Designing a minibinder against a SnoaL-like protein

A phenylalanine sits in a loop of the target, between an aspartate and a tryptophan, at a site where aromatic and charged side chains mingle. The target is a SnoaL-like domain-containing protein from Alphaproteobacteria, possibly just one domain of it, and the binder has 75 residues. Every structure and binding effect here is inferred by computation, and none is observed.

Target sequence: MARKIRELVQRFYDIVNGAEGDFDEIFTKDFHLAIMKGFPFGGDHAGLDATKKFFQDFGAYFDFWAVDTDRFIEIDAENIIVTGKYRSTASATGKSFEMETIHLWTARDGMLTTYKHYCDTAIVSEALDYKVPQY

Starting binder: SFFGFFPKGPELKVYNLFRRTHEMVMDLPSEEDRKEARRMLRRAKEEAEATGDVEKAMEILERVEREIRRRFIDQ

Each variant edits the running best, which at first is the starting binder.

Q: The binder's loop residue F5 rests against the target's V16, F55, F58, G59 and W65. What is the predicted verdict on F5→M: tighter, looser or the same binding?

A: About the same, so the starting binder stays. Methionine keeps the target's F58, G59 and W65 but loses V16 and F55. A flexible, oily chain apparently does enough here.

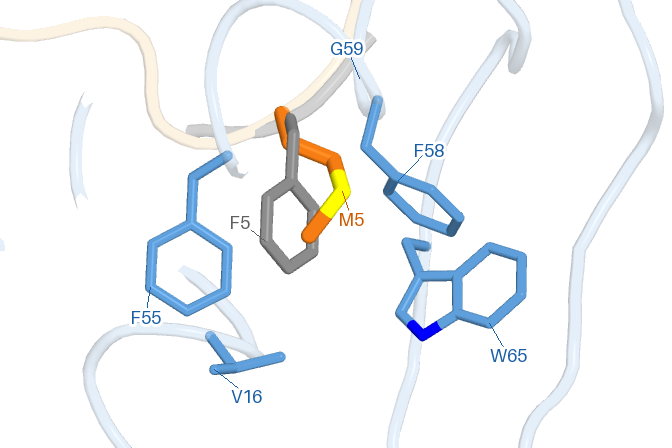
F5→M beside the target's V16, F55, F58, G59 and W65, with the old side chain gray, the new one orange and target residues blue. Each close-up shows one of several predicted models, with close polar atoms joined by dashes; the description keeps to bonds found in a majority of the models.

Q: M26, in the binder's first helix, only grazes the target's E98. Would M26→F likely compromise the binder's modelled hold?

A: Unlikely; the hold is predicted to tighten greatly, and this variant becomes the running best. The binder shifts, and the ring settles against the target's F64, R87, S88, S96 and F97. Covering this little-used patch with a broad, rigid side chain probably outweighs the contacts that binder Y15 and F18 lose.

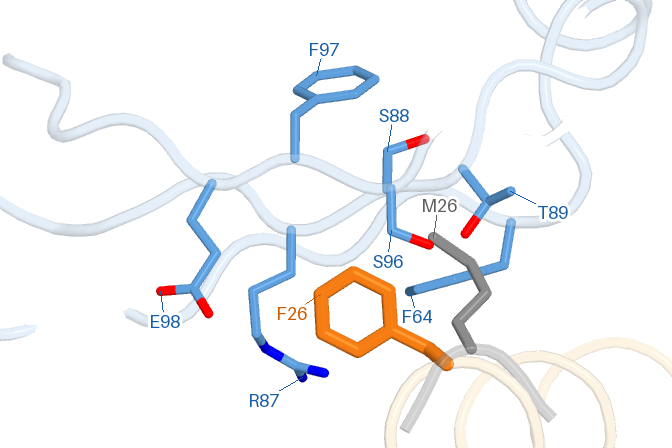
M26→F with the target's F64, R87, S88, S96, F97 and E98.

Q: The binder's E23, in the first helix, touches the target's F64 and forms a salt bridge with its R87. Is the binder predicted to be worse after E23→K than the running best is?

A: Yes, far worse. Lysine lies against R87, the salt bridge and F64 contact disappear, and the binder moves. Replacing an attraction with neighboring positive charges is the likely cause.

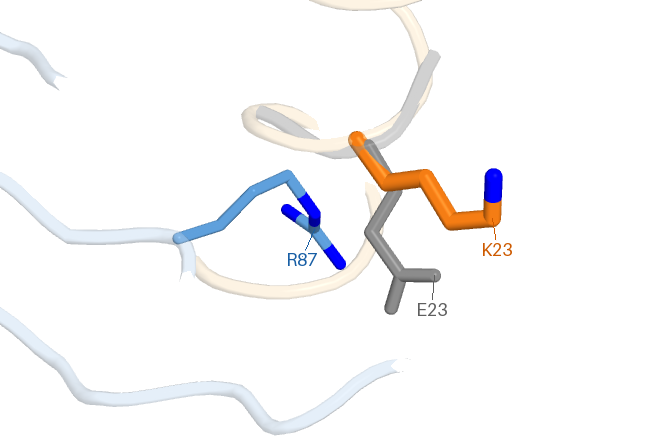
E23→K with the target's R87.

Q: R19, in the binder's first helix, touches the target's N17 and hydrogen-bonds to the backbone of its V16 and N17. If the running best acquires R19→E, which direction would predicted binding move?

A: Downward, most likely. Glutamate contacts the target's F64 instead. It cannot donate hydrogen bonds to backbone carbonyls as arginine does, which may explain the decline.

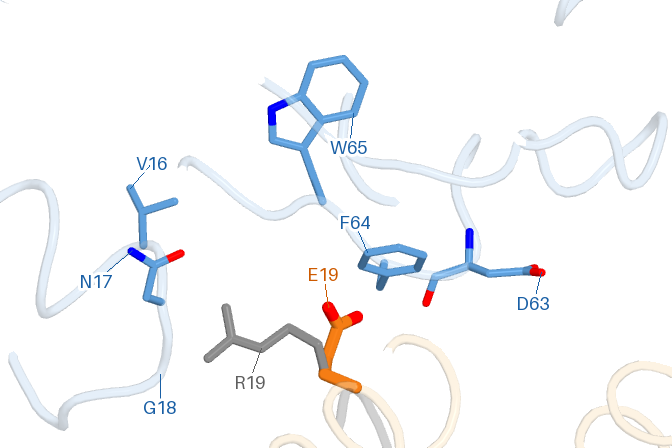
R19→E with the target's V16, N17 and F64.

Q: The binder's N16, in the first helix, sits against the target's G18 and hydrogen-bonds to its backbone. Does N16→Y leave predicted binding unchanged?

A: No, it goes down. Tyrosine hardly meets G18, and the hydrogen bond is gone. A small amide seems to suit this stretch of backbone better than a bulky ring.

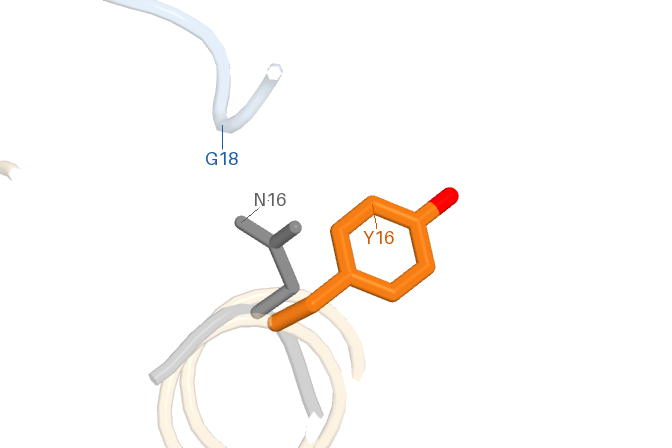
N16→Y with the target's G18.

Q: With F26 in place, the binder's F5 touches the target's F58, G59 and W65 and makes a backbone hydrogen bond to Q56. If F5→M were made now, would you expect a stronger or weaker binder?

A: Weaker, by prediction. Methionine keeps the packing partners but not the Q56 bond. Elsewhere, binder F26 loses the target's F64 and S88, and binder R38 loses its salt bridge to the target's D63. Since this edit was neutral earlier, its cost may depend on the surrounding interface.

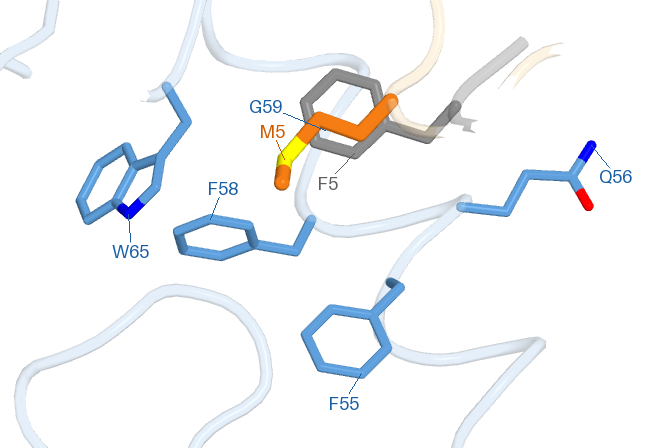
F5→M with the target's Q56, F58, G59 and W65.

Q: R38, in the binder's second helix, forms a salt bridge with the target's D63, hydrogen-bonds to the S91 backbone and touches G94. What is the predicted verdict on R38→M: tighter, looser or the same?

A: Much looser. Methionine finds no lasting contact with the target, and the binder changes position. A long chain without arginine's charged tip apparently cannot fasten this helix.

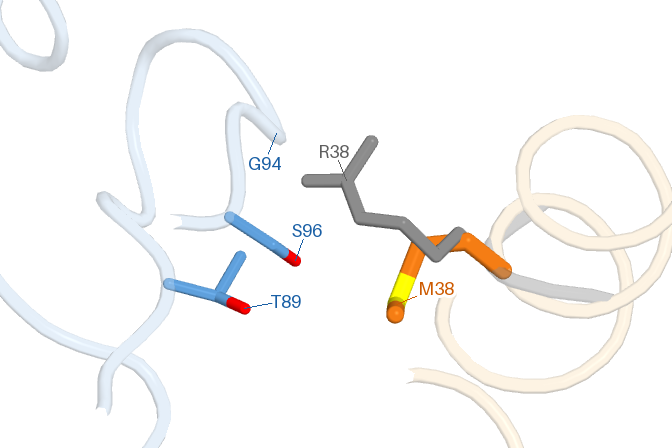
R38→M with the target's T89, G94 and S96.

Q: Would R38→L, at the same binder arginine linking the target's D63, S91 and G94, likely compromise the modelled hold?

A: Yes, and severely. Leucine still meets G94 but can form neither the salt bridge nor the backbone hydrogen bond. Those polar links probably matter more than the packing.

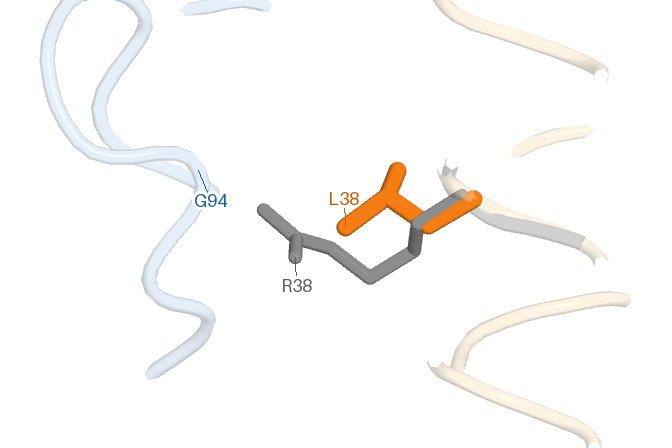
R38→L with the target's G94.

Q: R38→Y puts a ring with a hydroxyl in place of the binder arginine paired with the target's D63. Is this binder predicted to be worse than the running best?

A: Yes, by a wide margin. Tyrosine hydrogen-bonds to D63 and touches the target's T89 and G94, but misses the S91 backbone, while binder F26 loses the target's F64 and S88. A neutral donor seems a poor substitute for a positive group that reaches both D63 and S91.

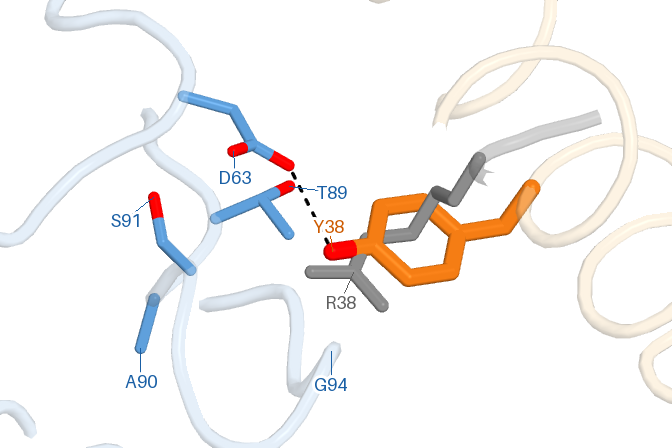
R38→Y with the target's D63, T89, S91 and G94.

Q: The binder's loop residue K8 lies against the target's D22 in a salt bridge, close to the like-charged K52. Supposing the running best acquires K8→R, which way would predicted binding move?

A: Downward, most likely. Arginine keeps the D22 pairing, so the local contacts do not explain the drop. Farther off, binder R38 loses its links to the target's D63 and S91, which may contribute.

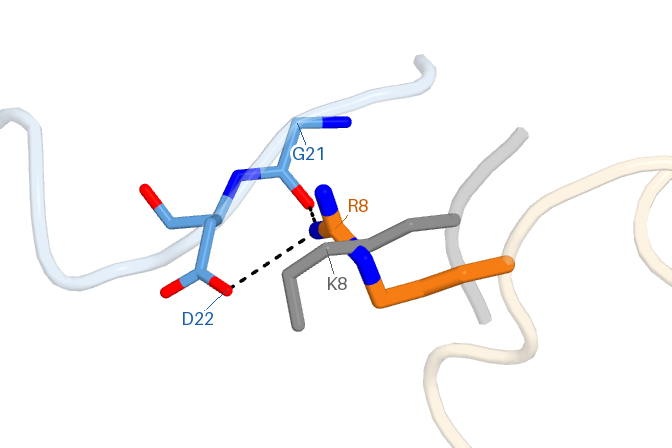
K8→R with the target's G21 and D22.

Q: E23→D shortens the binder glutamate that touches the target's F64 and pairs with its R87. Does this leave predicted binding unchanged?

A: No, it falls sharply. Aspartate keeps the salt bridge but no longer reaches F64, and binder F26 loses the target's S88. Charge alone seems insufficient; glutamate's extra carbon may let it serve both neighbors.

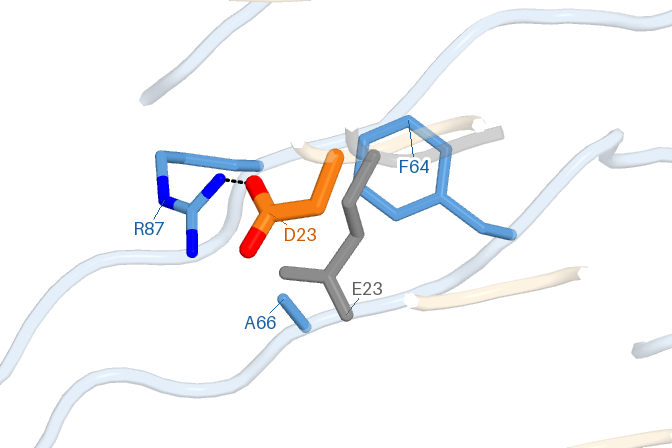
E23→D with the target's F64, A66 and R87.

Q: H22, in the binder's first helix, leans on the target's D63 and F64. If H22→L were made, would you expect a stronger or weaker binder?

A: Weaker, in the prediction. Leucine touches the same residues, so the contacts offer no clear reason. Perhaps a flat, polar ring fits between an acid and an aromatic better than a branched hydrocarbon does.

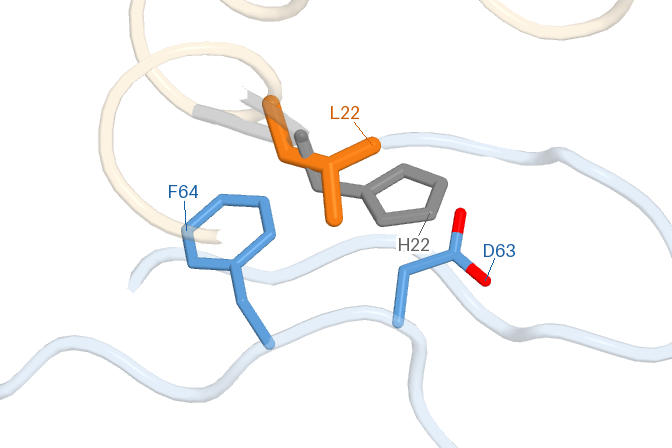
H22→L with the target's D63 and F64.

Q: The binder's loop residue F6 nestles among the target's V16, F23 and F55. What is the predicted verdict on F6→Y: tighter, looser or the same?

A: Looser. Tyrosine touches the target's I15 and F23 and hydrogen-bonds to the F23 backbone, but leaves V16 and F55. Accommodating the hydroxyl may draw the ring out of its hydrophobic seat, at a cost the new bond does not repay.

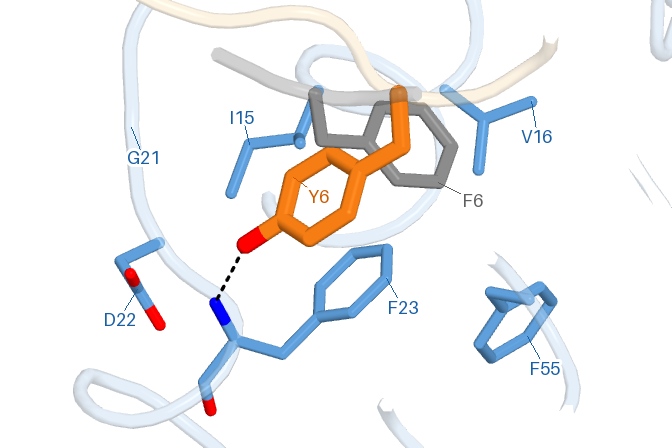
F6→Y with the target's I15, V16, F23 and F55.

Q: Would E23→F, putting a ring where the binder's glutamate meets the target's F64 and R87, likely compromise the modelled hold?

A: Yes, very substantially. Phenylalanine contacts the target's F64, A66 and R87 but cannot form a salt bridge. Wider packing apparently fails to replace the charge pair.

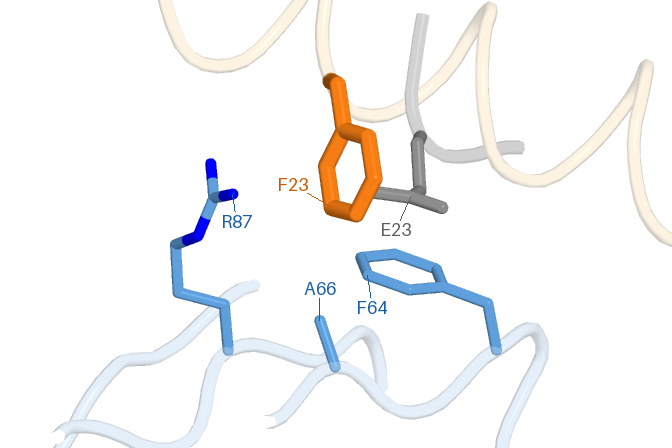
E23→F with the target's F64, A66 and R87.

Q: The binder's F26 covers the target's F64, R87, S88, S96 and F97. Is the binder predicted to be worse after F26→S than the running best is?

A: Yes, much worse. Serine makes no stable target contact, and the binder shifts. Together with the earlier methionine, this suggests that the patch needs a large, flat side chain.

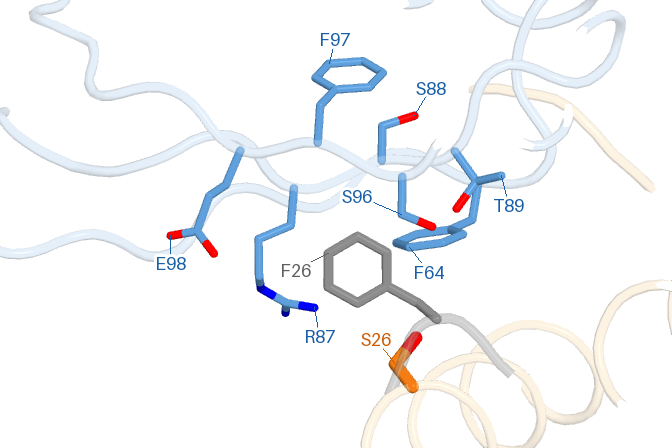
F26→S with the target's F64, R87, S88, S96 and F97.

Q: The binder's R19 reaches the backbone of the target's V16 and N17. Were the running best to acquire R19→T, where would predicted binding go?

A: Down, most likely. Threonine, like glutamate, touches only the target's F64. Since neutral and acidic replacements both lose ground, the common cause is probably the loss of arginine's long-reaching hydrogen bonds.

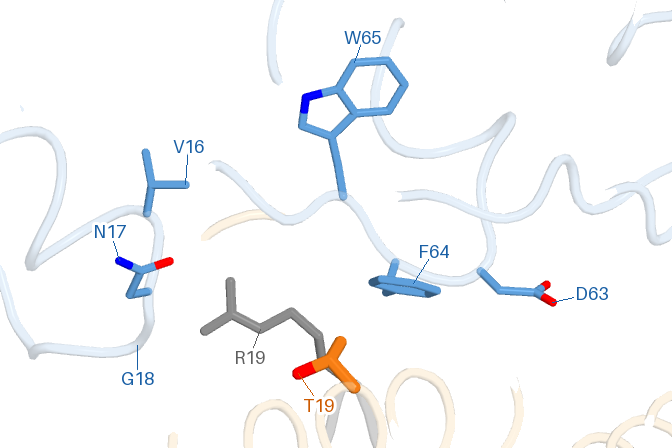
R19→T with the target's V16, N17 and F64.

Q: E23→H offers a polar ring in place of the binder's acid beside the target's F64 and R87. Does it leave predicted binding unchanged?

A: No, it drops steeply. Histidine keeps F64 and hydrogen-bonds to R87, but the salt bridge is lost, as is the one between binder R38 and target D63. Among the residues tried here, only glutamate combines negative charge with F64 contact, which may be why it fares best.

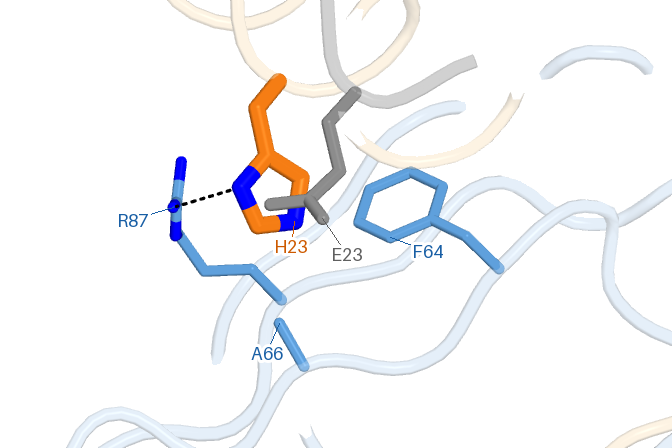
E23→H with the target's F64, A66 and R87.

Q: The binder's loop residue G4 only brushes the target's Q56. If G4→S were made, would you expect a stronger or weaker binder?

A: Stronger, by prediction, and this variant becomes the running best. Serine also just brushes Q56, so its own contacts do not explain the gain. Neighboring binder F5 now reaches the target's F64, perhaps because serine, being less flexible than glycine, steadies the loop.

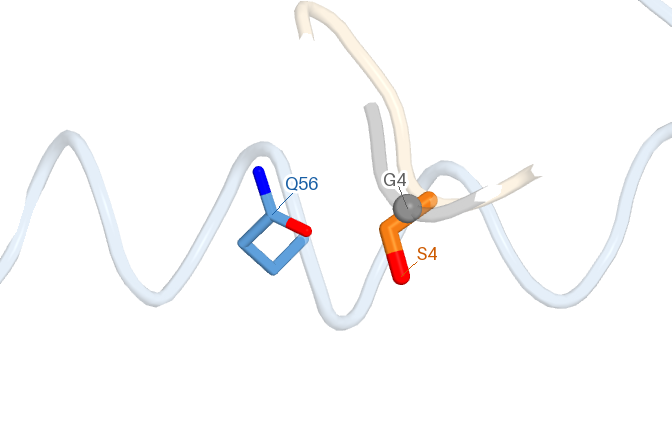
G4→S with the target's Q56.

Q: Beside S4, the binder's F5 touches the target's F58, G59, F64 and W65 and keeps its backbone bond to Q56. What is the predicted verdict on F5→M here: tighter, looser or the same?

A: About the same, so the running best stays. Methionine retains only the G59 contact, and the contacts do not explain why that costs so little. Across the backgrounds tried, it sometimes matches phenylalanine but never beats it.

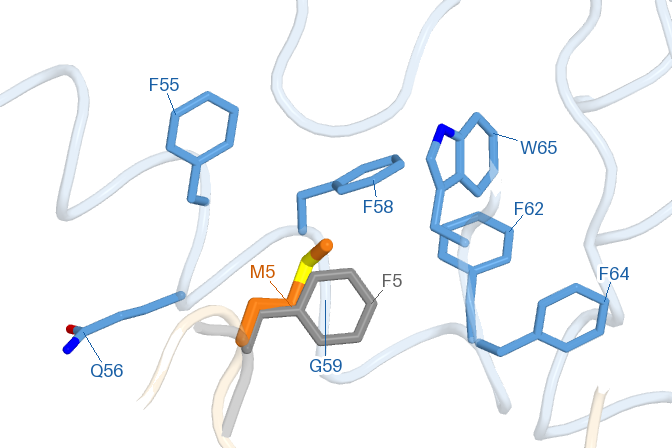
F5→M with the target's Q56, F58, G59, F64 and W65.

The overall best design carries M26→F and G4→S. It is predicted to bind far better than the starting binder, and its modelled interface is a confident one.

Final binder: SFFSFFPKGPELKVYNLFRRTHEMVFDLPSEEDRKEARRMLRRAKEEAEATGDVEKAMEILERVEREIRRRFIDQ

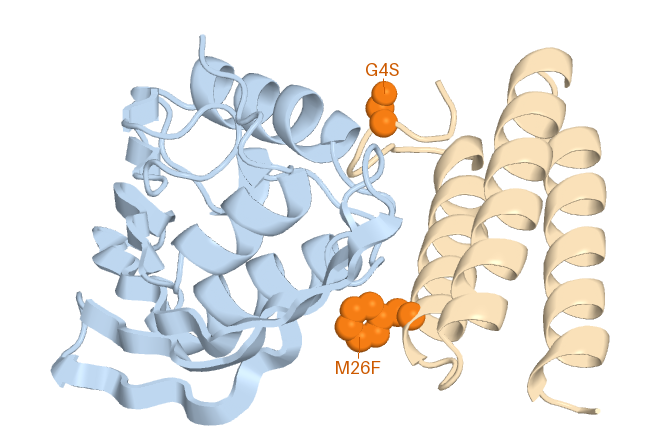
The whole final complex, with the target pale blue, the binder pale orange and the side chains that differ from the start as orange spheres.

What does this target want from a binder? The predictions most strongly favor phenylalanine at binder position 26, over the target's F64 and neighboring strands, along with two charged anchors. Binder position 23 calls for glutamate, long enough to touch the target's F64 while pairing with R87. Binder position 38 calls for arginine, joining the target's D63 and the S91 backbone.

In the binder's first helix, the predictions also favor the hydrogen-bond donors N16 and R19, facing the target's backbone from V16 to G18, and H22 beside the target's D63 and F64. In the binder's loop, they favor serine at 4, lysine at 8 opposite the target's D22, and phenylalanine at 5 and 6 against the hydrophobic surface, with position 5 the more forgiving.

The predictions argue against shrinking binder F26, trading the charged anchors for neutral side chains, or setting a positive charge against the target's R87. Even close substitutes deserve caution, since E23→D, K8→R and F6→Y all lower predicted binding.